User: The target is a protein-tyrosine phosphatase from Anoxynatronum, an enzyme that removes phosphate from tyrosine. Which site does this 69-residue minibinder cover?

Target: MKTILFVCTGNTCRSPMAAALLQGTLNRLGIGEDQISVLSAGIFASEGQPASFQAVEVMQEKELPLENHRSRRVTPRLLESADLIFTMTAAHRQSVLMMDAAAAGRVFTLTEYVTGDPEAGEVPDPFGGSVTVYRQTADYLETLIHQLALQLKERVVEGR

Starting binder: QEEEYYKSYYSEEFLKEIVENYKDFFKKDPELYKEQDKVLEEAIKAYEAGDPNYYYNFMKGMEKLLKRL

Folding the sequences together gives this model.
């Protein structure tokens, strides 16, 4: 069983959407939560905050509801529990490494990991934007997450 | 009302806690350590003034400092 952790700033926008997208995609590929567990957290998250209403709305459109999401803060223990850590930005990755240097081989920016391109950029921060901005971010995440899910599925099949 | 909701999650105590969590990383660089205090002071002033963007600006300020490490 593998644990995947998505990290953003507040754990109310990008990382909850990414986690829901990955879990939904893995389910459609026949990969259960007993094989791959997907979590999210925020570098500067308050504890117990719901996802932003824009994120909830966009994810409802995708039939991946977020209304039960509650934010959590990144901790060293959480980082130690994850087999792979995907951050939305290079700054998030830097913060993870500062908090737990032993995570260096397990933490990646999502865009670079999925595309193999160090110039692919980062997942834009939709915070403070309209539902349209959140939808654009969710659509971009969905394309990245689909590719990630296929890579993870291959690892599960091969690791048997 | 929305302002009170955000202040319940992003209180002055929360902002101080975030800075406390990172201060040991910044203190090896006296310039960044001083800039971290300035980011916190500006956020607290904005929080007390009812600026709806105080949390966003705090987060962006801290993220800029992280990139310089």
């Amino acid at each position: 069983m593998k644990t995947i952790l998505f990290v953003c700033t507040g754990n109310t926008c990008r990382s909850p959407m990414a986690a829901a997208l990955l879990q939904g995609t893995l389910n459609r590929l026949g990969i259960g939560e007993d094989q791959i567990s997907v979590l999210s957290a925020g570098i500067f998250a308050s504890e117990g905050q719901p996802a932003s209403f824009q994120a909830v709305e966009v994810m409802q459109e995708k039939e991946l509801p977020l209304e039960n999401h509650r934010s959590r803060r990144v901790t060293p223990r959480l980082l130690e529990s994850a087999d792979l850590i995907f951050t939305m930005t290079a700054a998030h990755r830097q913060s993870v490494l500062m908090m737990d240097a032993a995570a260096a081989g397990r933490v990646f920016t999502l865009t670079e990991y999925v595309t193999g391109d160090p110039e692919a950029g980062e997942v834009p921060d939709p915070f403070g934007g309209s539902v349209t901005v959140y939808r654009q971010t969710a659509d971009y995440l969905e394309t990245l997450i689909h590719q990630l899910a296929l890579q993870l599925k291959e690892r599960v099949v091969e690791g048997r | 009302q929305e302002e009170e909701y955000y202040k319940s999650y992003y209180s002055e105590e929360f902002l101080k806690e975030i800075v406390e969590n990172y201060k040991d990383f910044f203190k090896k660089d006296p310039e960044l350590y001083k800039e971290q205090d300035k980011v916190l002071e500006e956020a607290i002033k904005a929080y007390e003034a009812g600026d709806p963007n105080y949390y966003y600006n705090f987060m962006k300020g801290m993220e800029k400092l992280l990139k310089r490490l």

Reply: It covers a target loop carrying Ile43, Phe44, Ser46 and Gln49, a helix carrying Ser95 and Met98, and nearby Thr9, Arg73 and Phe127. The structures and binding effects here are all computed, so they may be mistaken.

User: Each trial changes the binder and is compared with the best design so far. What does I18Q do?

Reply: Predicted binding is weaker. Ile18, in the binder's second helix, lies against target Phe44, and the glutamine variant has no reliable placement. A polar amide probably makes a poor partner for that ring.

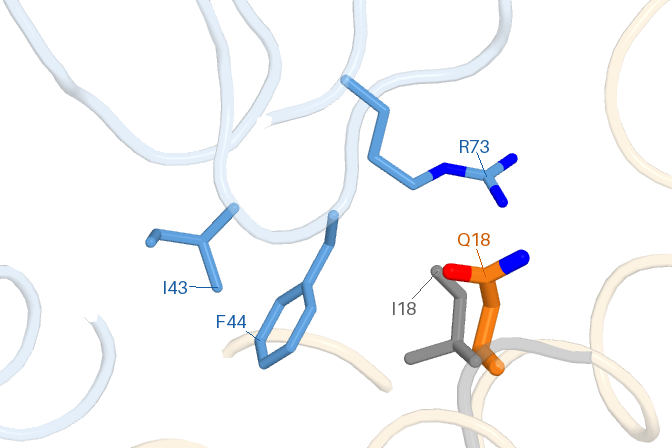
I18Q near target Ile43, Phe44 and Arg73, with the old side chain gray, the new one orange and target residues blue. Only one of the repeated predictions is pictured each time, with dashes for its possible hydrogen bonds; the text follows the consensus of the predictions, so the two can differ.

User: And E17M with L66I?

Reply: Predicted binding is essentially unchanged, so neither is kept. Binder Glu17 forms a salt bridge with target Arg73, which uncharged methionine only grazes. In the fourth helix, Leu66 touches target Phe44, Ser95 and Met98, while isoleucine meets Gln94 instead. Either those contacts matter little or the effects cancel.

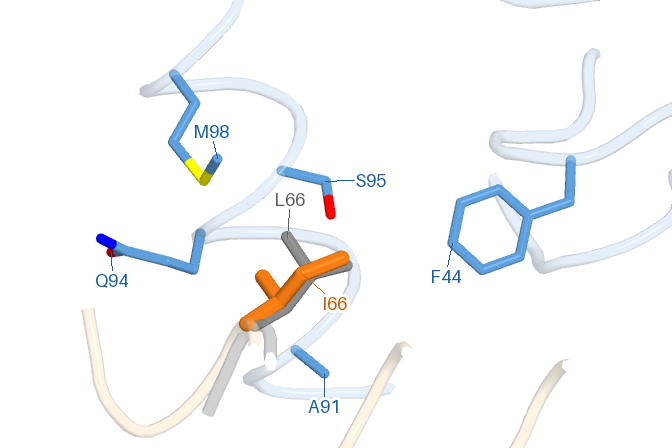
L66I with target Phe44, Gln94, Ser95 and Met98.

User: What about Y22Q and Y55F?

Reply: The calculation disfavors the pair and finds no dependable pose. Binder Tyr22 rests on target Ile43 and Phe44 and hydrogen-bonds to Ser95, whereas Tyr55 only brushes Gly10, Phe44 and Phe127. Losing the Tyr22 ring seems the likelier cause, but the lost Tyr55 hydroxyl could contribute.

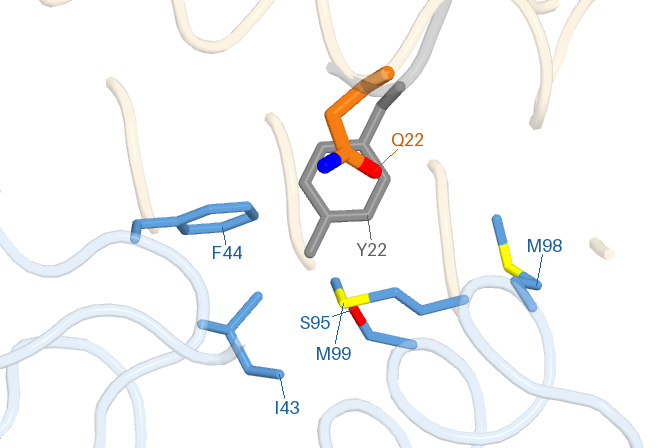
Y22Q with target Ile43, Phe44 and Ser95.

User: How do K7R and F14L fare?

Reply: Predicted binding is much stronger, and both are kept. Neither lysine nor arginine at binder position 7 holds a steady contact. Phe14 sits against target Ala45 and Ser46, while the smaller leucine just skims Ser46 and Gln49.

Elsewhere, binder Tyr5 gains target Ser52, Tyr9 bonds to the Pro50 backbone, Tyr10 leaves Gln49, and Glu17 trades Arg73 for Ser46. Less bulk at 14 may let the binder settle differently, though neither replacement is tested alone.

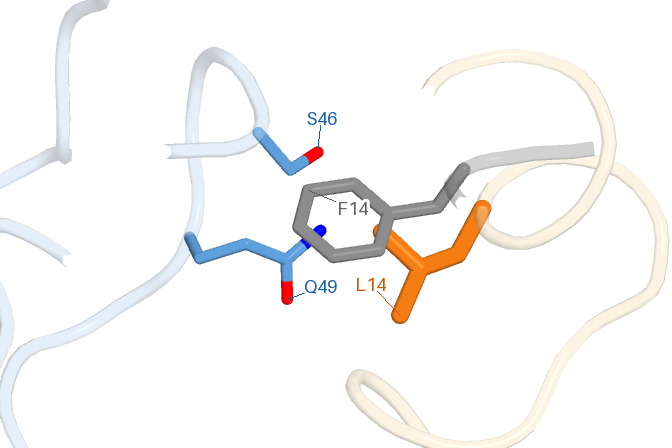
F14L with target Ser46 and Gln49.

User: What happens with F25Y and F58Y?

Reply: They make predicted binding much weaker, with no trustworthy pose. Binder Phe25 fits among target Ile43, Phe44, Met98 and Met99, and Phe58 lightly touches Phe44. Each replacement adds a hydroxyl, which may be costly in such oily surroundings.

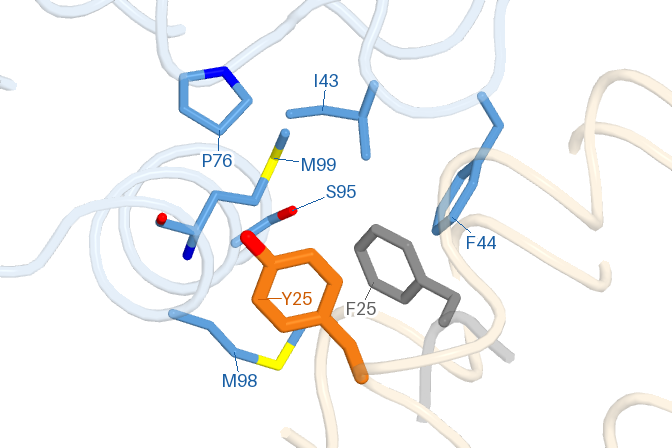
F25Y with target Ile43, Phe44, Met98 and Met99.

User: And Y9T with Y56H?

Reply: This pair is favored by the calculation and carried forward. Tyr9, in the binder's first helix, contacts target Thr12, Gln49 and Pro50, while threonine merely grazes Gln49. Histidine at 56 keeps a ring against target Phe127, as tyrosine does. The contacts do not explain the gain.

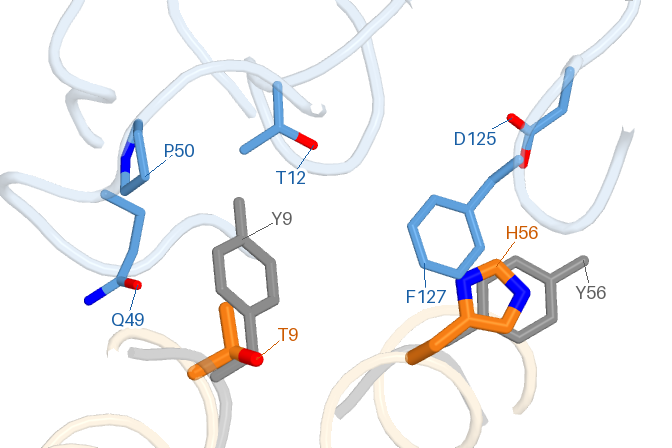
Y9T and Y56H with target Thr12, Gln49, Pro50 and Phe127.

User: What do N21F and Y22H do?

Reply: Predicted binding becomes far weaker, and the placement is uncertain. Binder Asn21 lies against target Arg73. Tyr22 now hydrogen-bonds to the backbone of target Ile43 and Ala45, and also touches Phe44 and Arg73. Histidine probably cannot reach as far, and phenylalanine at 21 may be too bulky.

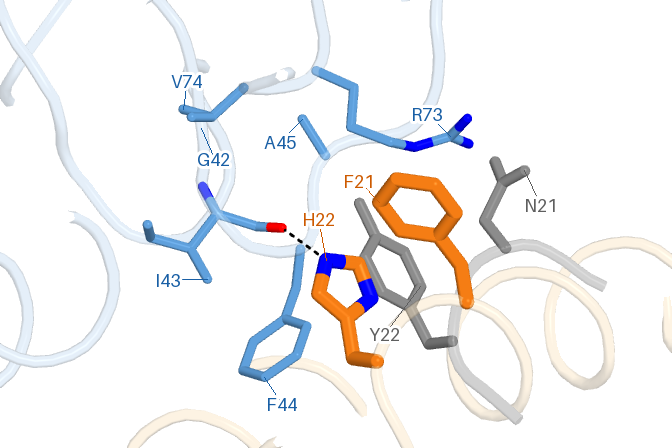
N21F and Y22H with target Ile43, Phe44, Ala45 and Arg73.

User: How about L14I and E17D?

Reply: Predicted binding is stronger, so both join the best design so far. Isoleucine settles against target Gln49, which leucine hardly reaches. Aspartate keeps glutamate's hydrogen bonds to target Ser46 and the Glu47 backbone, and adds a salt bridge with Arg73. Together these seem to outweigh binder Glu2 leaving target Phe53 and Ser8 losing its bonds to Gln49.

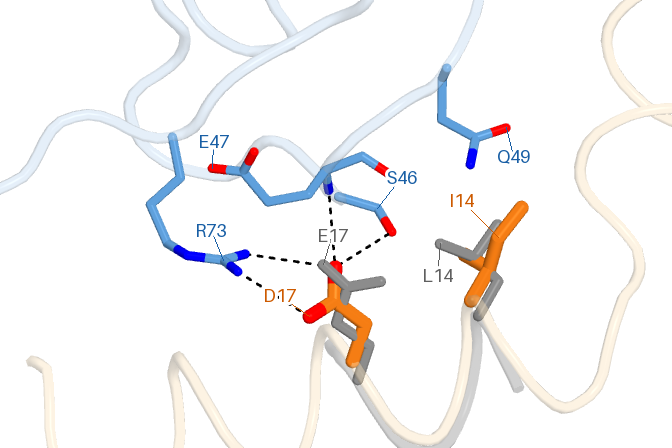
L14I and E17D with target Ser46, Glu47, Gln49 and Arg73.

User: What comes of D17T with H56Q?

Reply: The calculation heavily disfavors them and cannot place the binder reliably. Threonine lacks the charge that binder Asp17 offers target Arg73 and may miss Ser46 and Glu47. Glutamine removes the ring facing target Phe127. Either loss could be responsible.

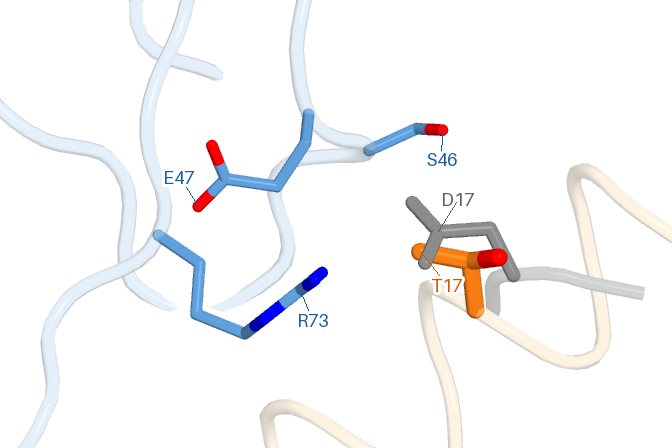
D17T with target Ser46, Glu47 and Arg73.

User: And Q1N with T9Y?

Reply: Much weaker binding is predicted, without a convincing pose. Gln1, at the binder's tip, touches target Phe53, and asparagine is shorter. Tyrosine replaces the light touch of binder Thr9 on target Gln49 with a large ring. Earlier designs accommodate that ring, so any difficulty with it presumably depends on the later replacements.

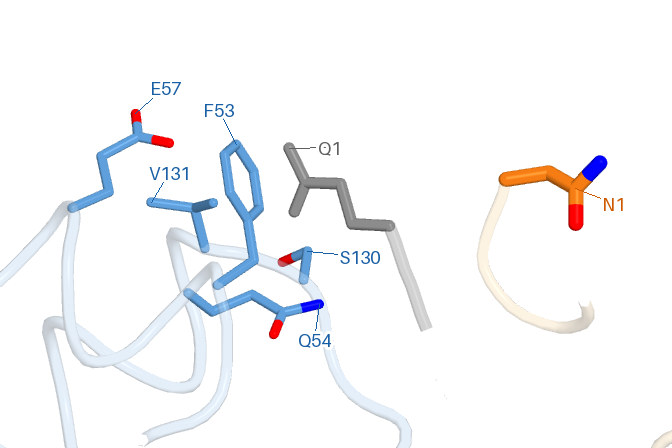
Q1N with target Phe53 and Gln54.

User: What about Q1H and N21Y?

Reply: Predicted binding is far weaker. Histidine scarcely reaches target Phe53, where binder Gln1 rests. Tyr21 keeps asparagine's contact with target Arg73 and adds a hydrogen bond to the Val74 backbone, but the binder shifts. Its Tyr5 leaves target Phe127 for Pro50 and Ala51, Ile14 leaves Gln49, and Asp17 loses its bond to Ser46.

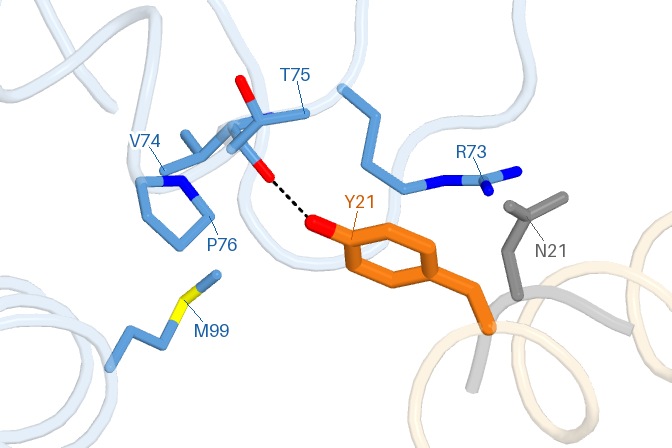
N21Y with target Arg73 and Val74.

User: And T9Y together with N21Y?

Reply: This combination is strongly disfavored by the calculation, and no clear pose emerges. Large rings replace small polar side chains facing target Gln49 and Arg73, which may crowd the interface.

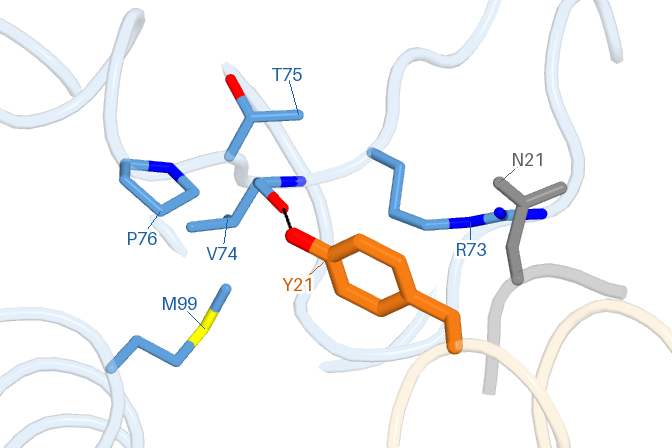
N21Y with target Arg73, Val74 and Pro76.

User: What does N21Y do alone?

Reply: It is enough to make predicted binding much weaker. Tyrosine again touches target Arg73 and bonds to Val74, and the shifted binder again loses the Tyr5, Ile14 and Asp17 contacts with target Phe127, Gln49 and Ser46. The new bond apparently cannot repay that displacement, which could account for the paired results too.

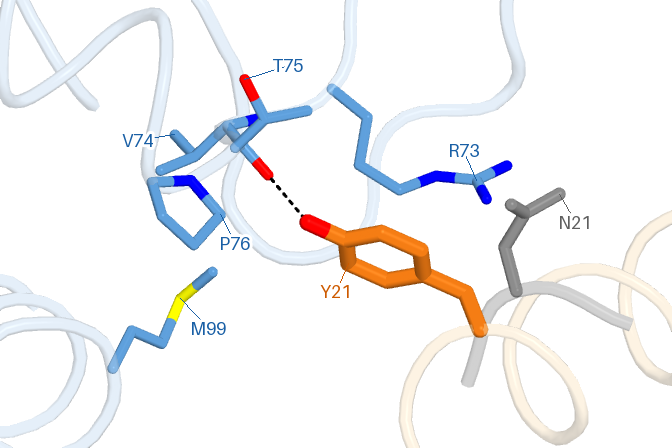
N21Y with target Arg73, Val74 and Thr75.

User: And N21D?

Reply: Predicted binding is far weaker, with no settled pose. Aspartate is about the size of binder Asn21 and might seem to suit target Arg73, so bulk cannot be the whole story here. Perhaps its charge repels binder Asp17, a helical turn away, or the neutral amide is needed.

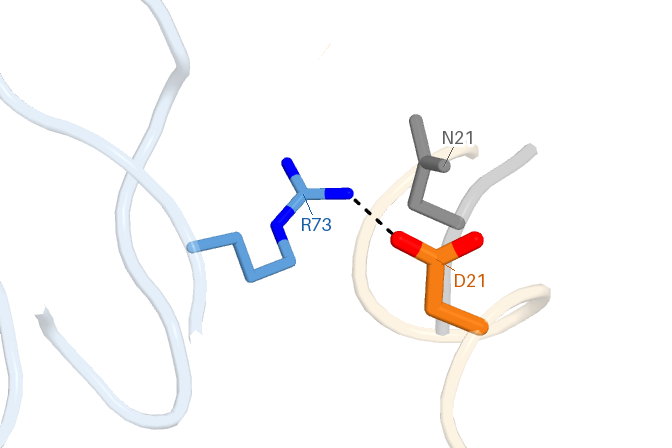
N21D with target Arg73.

User: How do Q1N and P30K fare?

Reply: The calculation disfavors them by a wide margin. Asparagine loses binder Gln1's contact with target Phe53, and position 30, in the third helix, has no steady contact with either side chain. The binder moves: Tyr5 swaps target Phe127 for Ala51 and Phe53, Tyr6 bonds to Gln54, and Asp17 loosens from Ser46 and Glu47. Removing proline might alter the fold, but the cause is unresolved.

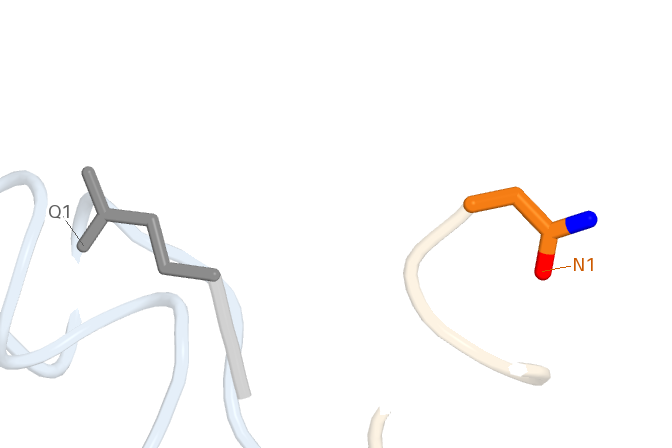
Q1N, with no target residue close enough to be drawn.

User: What about F25W and L66M?

Reply: Predicted binding turns much weaker, and no placement is reliable. Tryptophan may overfill binder Phe25's space among target Ile43, Phe44, Met98 and Met99. Flexible methionine may also fit less well than Leu66 against target Phe44, Ala91 and Ser95.

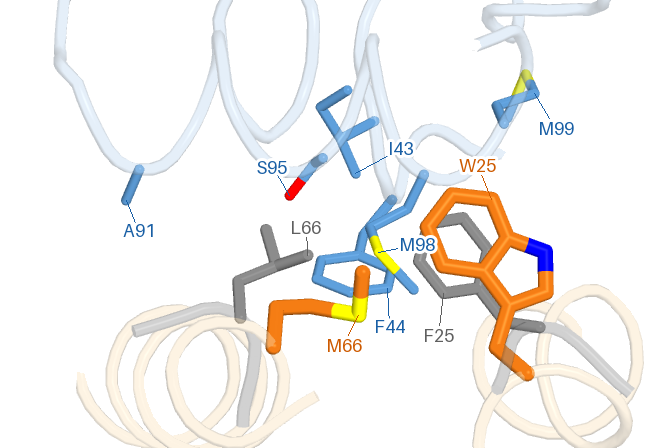
F25W and L66M with target Phe44, Ala91, Ser95 and Met98.

User: And F26I with K67R?

Reply: Far weaker binding is predicted. Isoleucine keeps binder Phe26's contact with target Met98, and arginine forms a salt bridge with Glu122, whereas Lys67 only brushes Ala91. Yet the binder shifts, losing the Tyr5, Ile14 and Asp17 contacts with target Phe127, Gln49 and Ser46. That rearrangement probably costs more than the salt bridge returns.

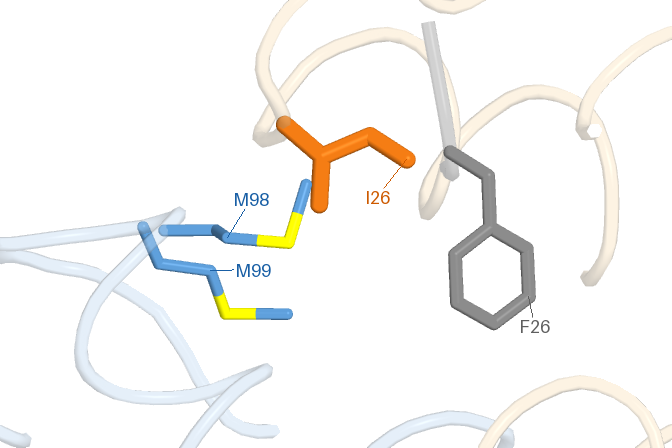
F26I with target Met98 and Met99.

User: What does M59L do?

Reply: Predicted binding is stronger, and the replacement stays. Met59, in the fourth helix, touches target Thr9, while leucine also reaches Gly10 and Phe44. Binder Phe26 and Phe58 now meet Phe44 too, and Glu63 exchanges a hydrogen bond to target His92 for a salt bridge with Arg14. The branched side chain seems to tighten the fit around Phe44.

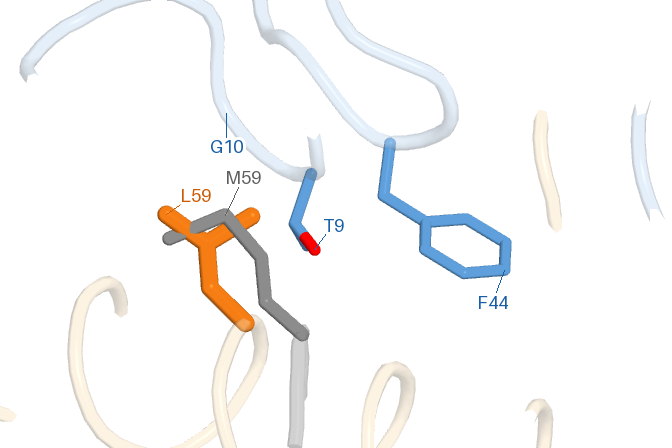
M59L with target Thr9, Gly10 and Phe44.

User: Which design is best overall?

Reply: The one carrying K7R, Y9T, F14I, E17D, Y56H and M59L. Its predicted binding is much stronger than the starting binder's, and its interface is confidently modelled.

Final binder: QEEEYYRSTYSEEILKDIVENYKDFFKKDPELYKEQDKVLEEAIKAYEAGDPNYYHNFLKGMEKLLKRL

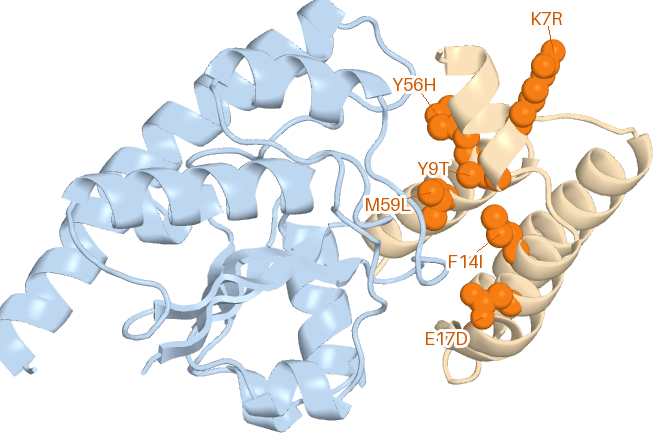
The final complex, with the target pale blue, the binder pale orange and side chains that differ from the start as orange spheres.

User: What does this target want from a binder?

Reply: The predictions favor a hydrophobic cluster around target Phe44, built from binder Phe25, Phe26, Phe58, Leu59, Met62 and Leu66, with Leu69 against target Met98. They favor isoleucine over glutamine at 18, and tyrosine at 22 to cover Phe44 while bonding to the loop backbone.

At the edges, the favored design has binder Asp17 bonding to target Ser46, neutral Asn21 against Arg73, and Glu63 meeting Thr9 and Arg14. Rings at binder positions 5 and 56 face target Phe127, Gln1 touches Phe53, and positions 9 and 14 hold the smaller threonine and isoleucine. Several of these preferences rest on paired replacements and remain tentative.

The predictions argue against tyrosine or aspartate at 21 and, less certainly, against replacing Tyr22 or making Phe25 larger or more polar. They also disfavor gaining a hydrogen bond or salt bridge while shifting the binder out of its contacts with target Ser46 and Phe127.